A surface built largely of β-strands poses a double chemical problem: a binder must cover exposed nonpolar side chains while finding partners for the polar groups it shields from water. This site on GTP cyclohydrolase 1 feedback regulatory protein, from a percomorph fish, was such a surface, and the starting minibinder laid two helices across it. All structures and changes in binding were computed, not measured.

Target sequence: MPYLLISTQIRLESGPTNVGDEFSDPEVMNYLGARKTTMLGNNFSEYHVDDPPRVVLDKLEKWGFRVLAMTGVGQTLVWCLHKELVV

Starting binder: DNSHSSSSFFRAFRRLMYFAAHFLSENPPEDPENVFRVLFAIVRALEDGEDPFEELEKEAKRLGLSDKDVEILRKLLDDDRFQAEMARLQ

Structure prediction before any mutation:
Amino acid sequence: MPYLLISTQIRLESGPTNVGDEFSDPEVMNYLGARKTTMLGNNFSEYHVDDPPRVVLDKLEKWGFRVLAMTGVGQTLVWCLHKELVV
Amino acid sequence: DNSHSSSSFFRAFRRLMYFAAHFLSENPPEDPENVFRVLFAIVRALEDGEDPFEELEKEAKRLGLSDKDVEILRKLLDDDRFQAEMARLQ
């Protein structure tokens, strides 16, 4: 999975930061120290960390990700990151 | 409607975006940066009640997306599961 999305829910300078879903790479989720939450009504599981986005972005860069695109939707900021996979 | 801008609405938005990211991993675009930028524009159009296919054409032309990458995004928009996710935002 060469793409990863992270997003803010509250404030840019603090956490939490959403870092994945149930199909995200478990090694990356463990590296970030992510915790899983399941929304029963929508059958949706999501990973988050207490770290602010800047800390998450620094960690992902060390893992080999690069920010590909960023946008705002309402009050949420979303980063799409890409890691080129060597076949 | 705007009560949907609560955490549940942004959760639906993130769910849709995760689906798109997985789809694009299986259907690799030539210009992934601009593909995601077009996708972001499509999501904003959905929030405004606008036609996602019209937004795709508009933004793809503005950013100079290749025909291959436009077709990848059209396949994404036509996917039944993605359609269900888009409906959650409206």

Each step made one swap in the working design, the best binder predicted up to that point.

## Step 1: F40L

Binder F40, in the second helix, rested on target A69, M70 and T71. The swap F40L lowered predicted affinity. Leucine reached only T71, suggesting that it covered this strand less well than the ring, although binder Y18 also lost its hydrogen bond to target E46.

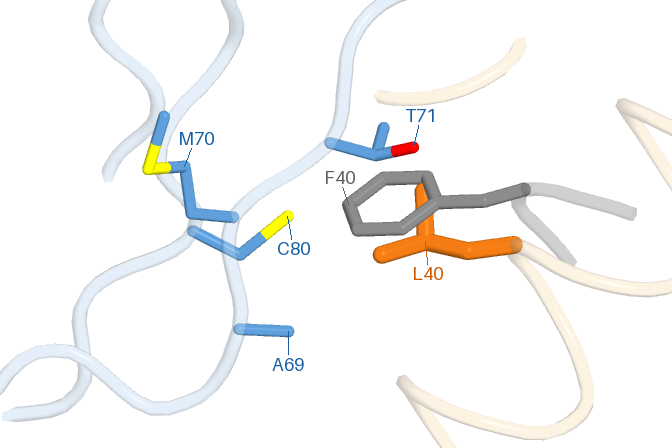
F40L beside target A69, M70, T71 and C80, with the old side chain gray, the new one orange and target residues blue. Throughout, dashed lines are the polar contacts of just the one model drawn; the discussion ignores those that don't recur across predictions.

## Step 2: P32V

Binder P32, early in the second helix, touched target Y3 and L68. The P32V variant, modelled with the target, seemed a weaker binder. Valine kept both partners, so local contacts did not explain this. Proline may have helped position the helices, since the link between binder Y18 and target E46 again disappeared.

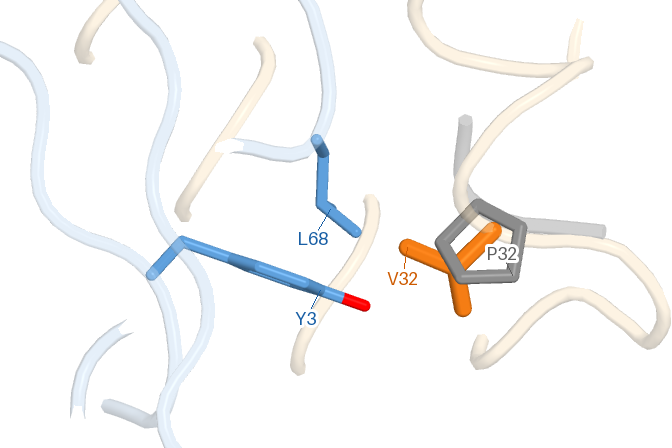
P32V with target Y3 and L68.

## Step 3: F36Y

Further along that helix, binder F36 sat among target Y3, L68 and C80. Once F36Y was introduced, predicted binding weakened. The variant could not be placed reliably on the target, so a penalty for burying the added hydroxyl remained conjecture.

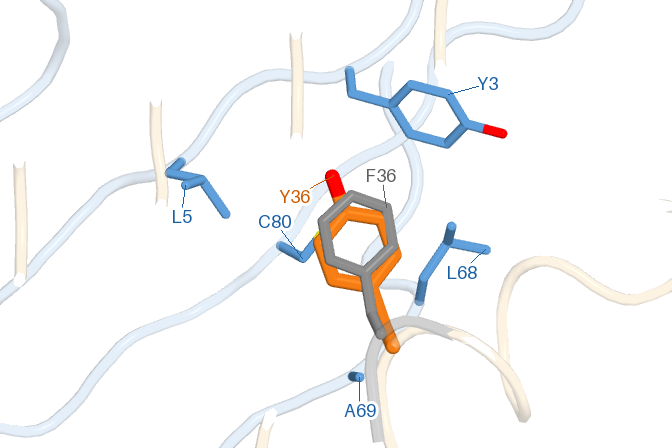
F36Y with target Y3, L68 and C80.

## Step 4: Y18N

Binder Y18, in the first helix, lay against target L5, G20, D21, F44 and E46, hydrogen bonding to E46 and the G20 backbone. Y18N reduced the computed affinity. Asparagine touched only D21 and, although polar, was probably too short to reach either of tyrosine's hydrogen-bond partners.

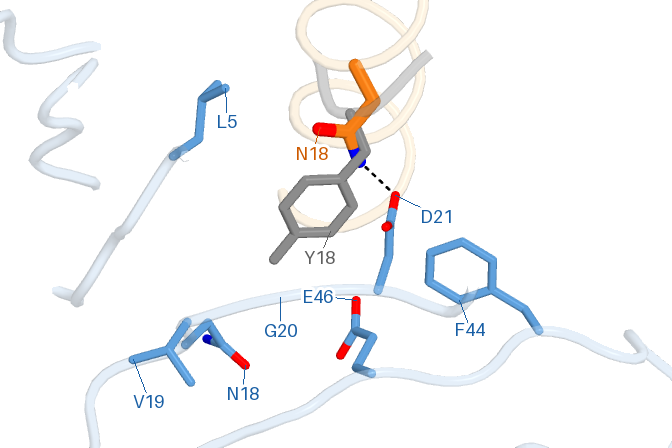
Y18N among target L5, G20, D21, F44 and E46.

## Step 5: F13L

Binder F13, also in the first helix, contacted target V73 and V78. Modelled in the complex, F13L appeared to bind more strongly, and it entered the working design. Leucine only grazed V73, but binder M17 moved from target L5 to V78, binder F40 also reached V78, and binder A21 met L5. The smaller side chain may have let its neighbours settle closer.

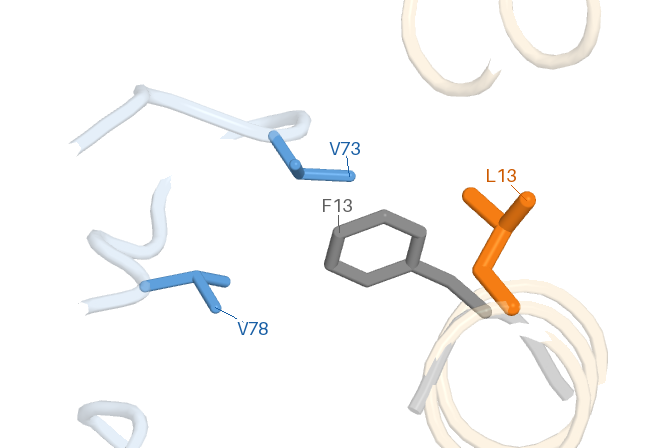
F13L beside target V73 and V78.

## Step 6: R37N

Binder R37, in the second helix, scarcely reached target A69. With R37N in place, predicted binding was about the same, and the swap was not kept. Asparagine was equally peripheral, suggesting that neither residue contributed much.

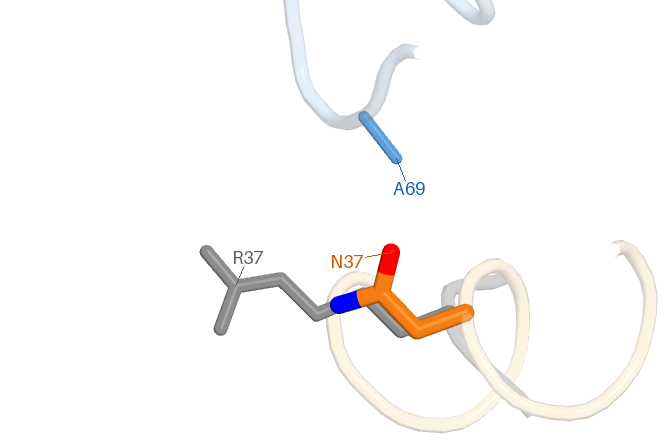
R37N near target A69.

## Step 7: Y18F

Y18F removed the hydroxyl through which binder Y18 bonded to target G20 and E46. Its predicted effect was lower affinity. The ring still met target L5, G20 and D21, but no longer F44 or E46. The hydroxyl therefore seemed to matter, perhaps both for its hydrogen bonds and for orienting the ring.

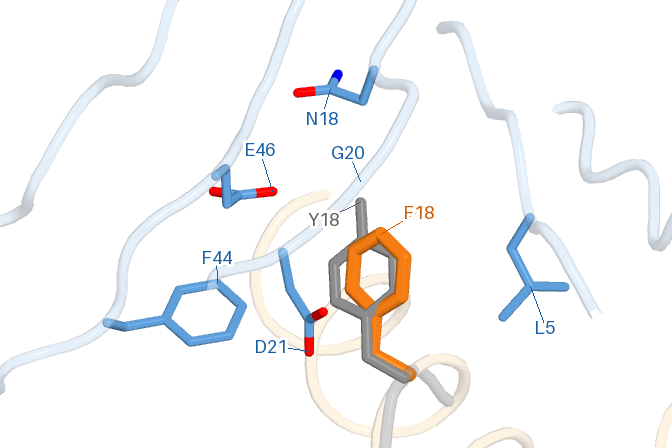
Y18F among target L5, G20, D21, F44 and E46.

## Step 8: F40T

Binder F40 by now spanned target A69, M70, T71, V78 and C80. The modelled F40T variant appeared to bind more weakly. Threonine retained only T71, probably leaving the nonpolar patch underfilled, and a new hydrogen bond from binder R44 to the target G72 backbone evidently did not compensate.

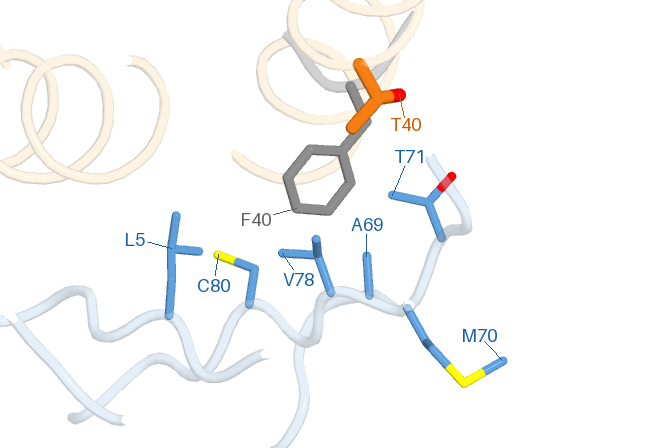
F40T against target A69, M70, T71, V78 and C80.

## Step 9: F40Y

F40Y added a hydroxyl to the binder ring covering that same patch. Once it was introduced, predicted binding became far weaker. Tyrosine kept target A69, M70 and T71 but lost V78 and C80. The nonpolar surface probably could not accommodate a longer, polar tip.

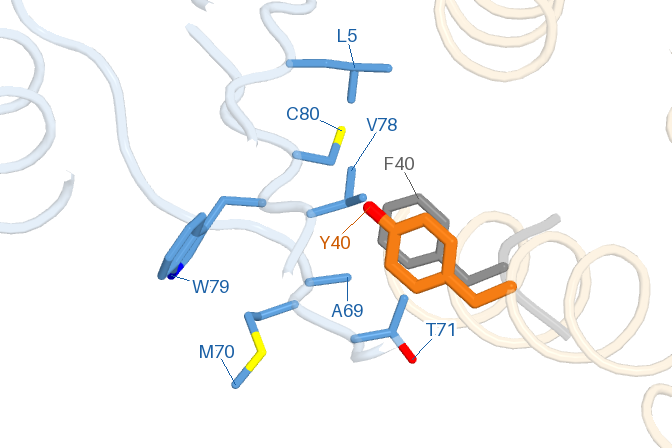
F40Y with target A69, M70, T71, V78 and C80.

## Step 10: Y18L

Y18L put an aliphatic side chain where the binder's tyrosine bridged target G20 and E46. It sharply lowered predicted affinity. Leucine, like asparagine, touched only target D21. Hydrophobicity alone apparently could not replace the reach and hydrogen bonding of tyrosine.

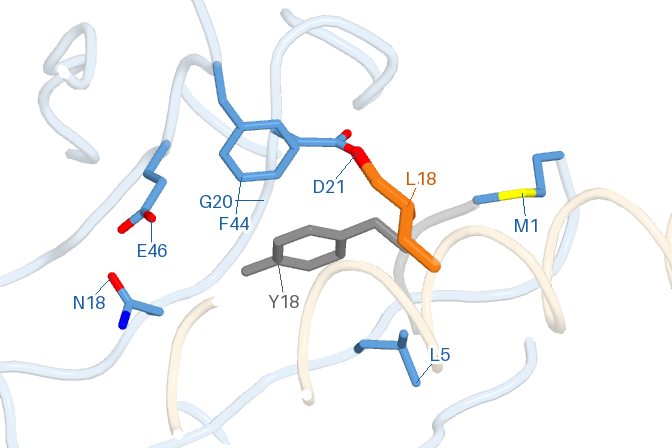
Y18L among target L5, G20, D21, F44 and E46.

## Step 11: A21V

Binder A21, in the first helix, touched target L5. In the modelled complex, A21V seemed a stronger binder, and it joined F13L in the working design. Valine reached target Y3 as well as L5, while binder M17 regained L5 and binder P29 met Y3. The added methyl groups probably filled space that alanine had left open.

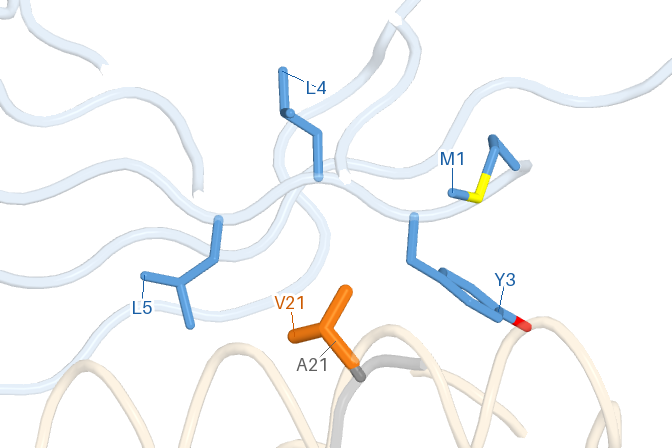
A21V beside target Y3 and L5.

## Step 12: L13P

Binder L13 made only glancing contact with target V73. Once L13P was introduced, the design became a much weaker binder in prediction. Proline did sit against V73, but binder F10 lost target V73 and G74. Lacking a backbone amide hydrogen, proline probably distorted the first helix.

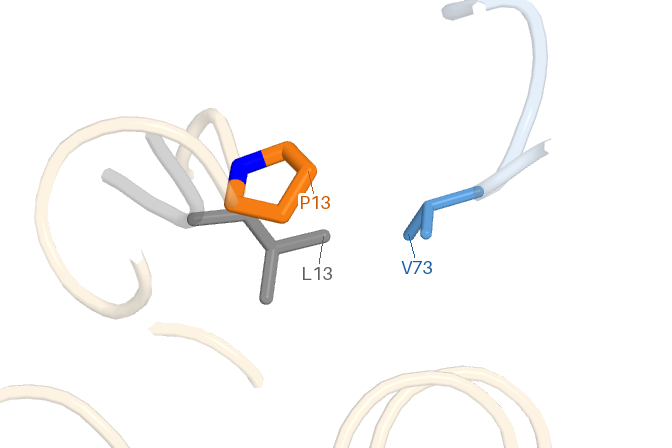
L13P near target V73.

## Step 13: R15Y

Binder R15, in the first helix, lay against target F44 and hydrogen bonded to the backbone of target N42. R15Y greatly reduced the expected affinity. Tyrosine kept F44 but lost the hydrogen bond, suggesting that a rigid ring could not reach the loop's backbone as flexible arginine had.

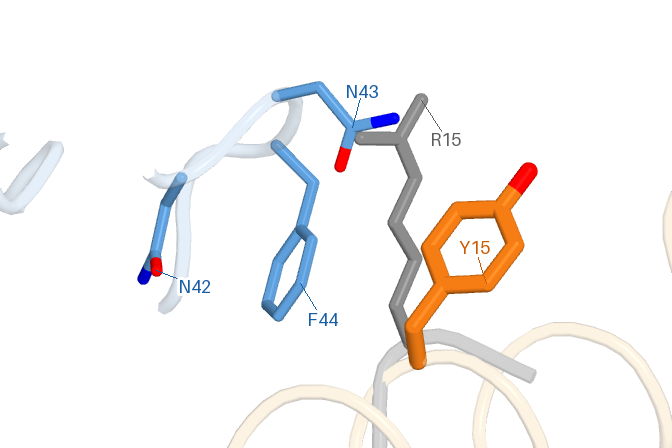
R15Y with target N42, N43 and F44.

## Step 14: F40V

F40V placed a small branched residue where the binder's ring covered target A69, M70, T71, V78 and C80. The modelled variant seemed a far weaker binder. Only the T71 contact survived, as with leucine and threonine. Valine probably lacked the necessary reach, and its modest helix propensity may have added to the cost.

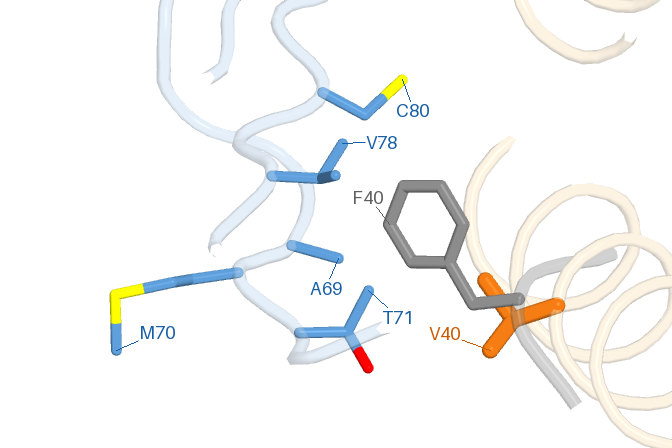
F40V against target A69, M70, T71, V78 and C80.

## Step 15: E47Y

Binder E47, late in the second helix, touched target V73 and hydrogen bonded to the backbone of target G74. With E47Y introduced, predicted binding tightened, and the swap was carried forward. Tyrosine gave up that bond but lay over both residues, while binder L13 closed on V73 and binder F10 shifted to target T76. A ring probably suited this nonpolar edge better than a carboxylate.

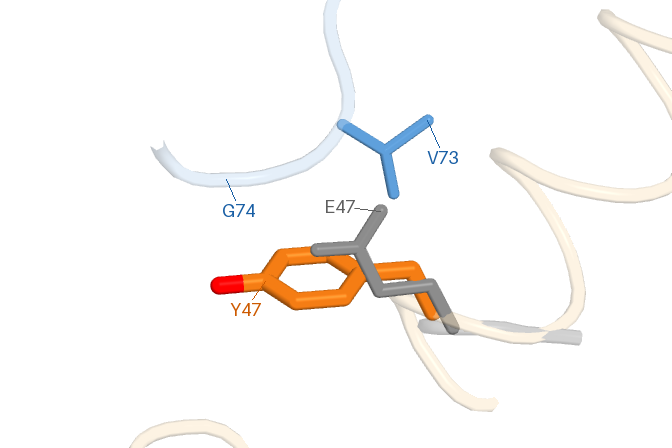
E47Y beside target V73 and G74.

## Step 16: V43A

Binder V43, one helical turn earlier, also leaned on target V73. V43A lowered the computed affinity. Alanine hardly reached V73, and binder F40 lost target C80, suggesting that valine's bulk supported the packing along this helix.

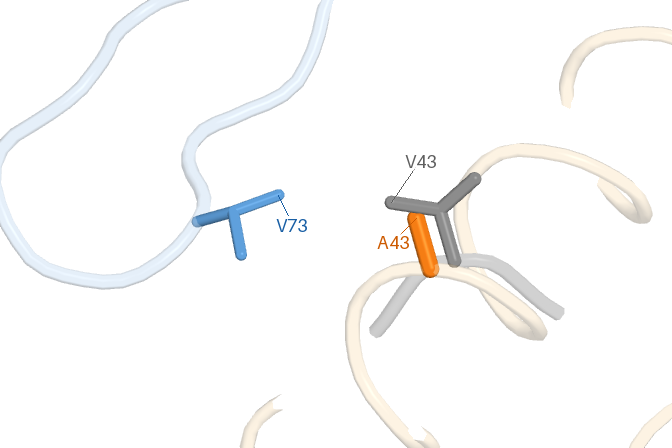
V43A near target V73.

## The resulting design

The best design overall combined F13L, A21V and E47Y. Its interface was modelled with confidence, and it was predicted to bind far better than the starting binder.

Final sequence: DNSHSSSSFFRALRRLMYFAVHFLSENPPEDPENVFRVLFAIVRALYDGEDPFEELEKEAKRLGLSDKDVEILRKLLDDDRFQAEMARLQ

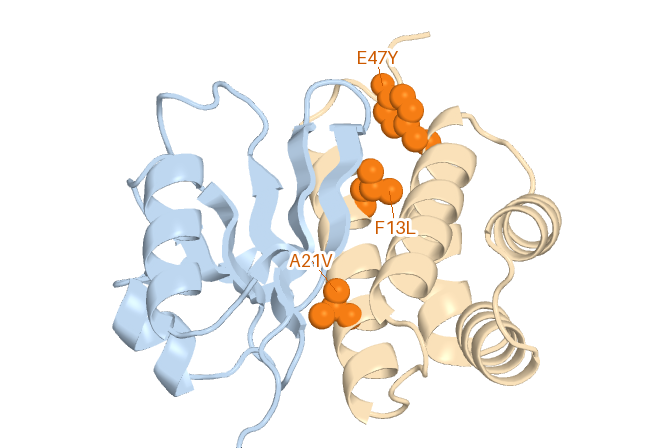
The final complex, with the target pale blue, the binder pale orange and the side chains changed by F13L, A21V and E47Y as orange spheres.

The predictions favored nonpolar packing across the strands, combined with well-placed polar contacts. On the binder's first helix, they preferred tyrosine at 18, bonding to target G20 and E46, and arginine at 15, reaching the target N42 backbone. Binder R14 formed a salt bridge with target E46 but was never varied. On the second helix, they preferred phenylalanine at 40, across the patch around target M70 and V78, and at 36, where the structural reason was less certain.

Around these anchors, fit seemed to matter more than size alone: leucine at binder position 13, valine at 21 against target Y3 and L5, and valine at 43 and tyrosine at 47 around target V73. The predictions disfavored shortening binder residues 18, 40 or 43, removing the hydroxyl at 18, adding one at 36 or 40, placing tyrosine at 15 or proline at 13, and exchanging proline 32 for valine.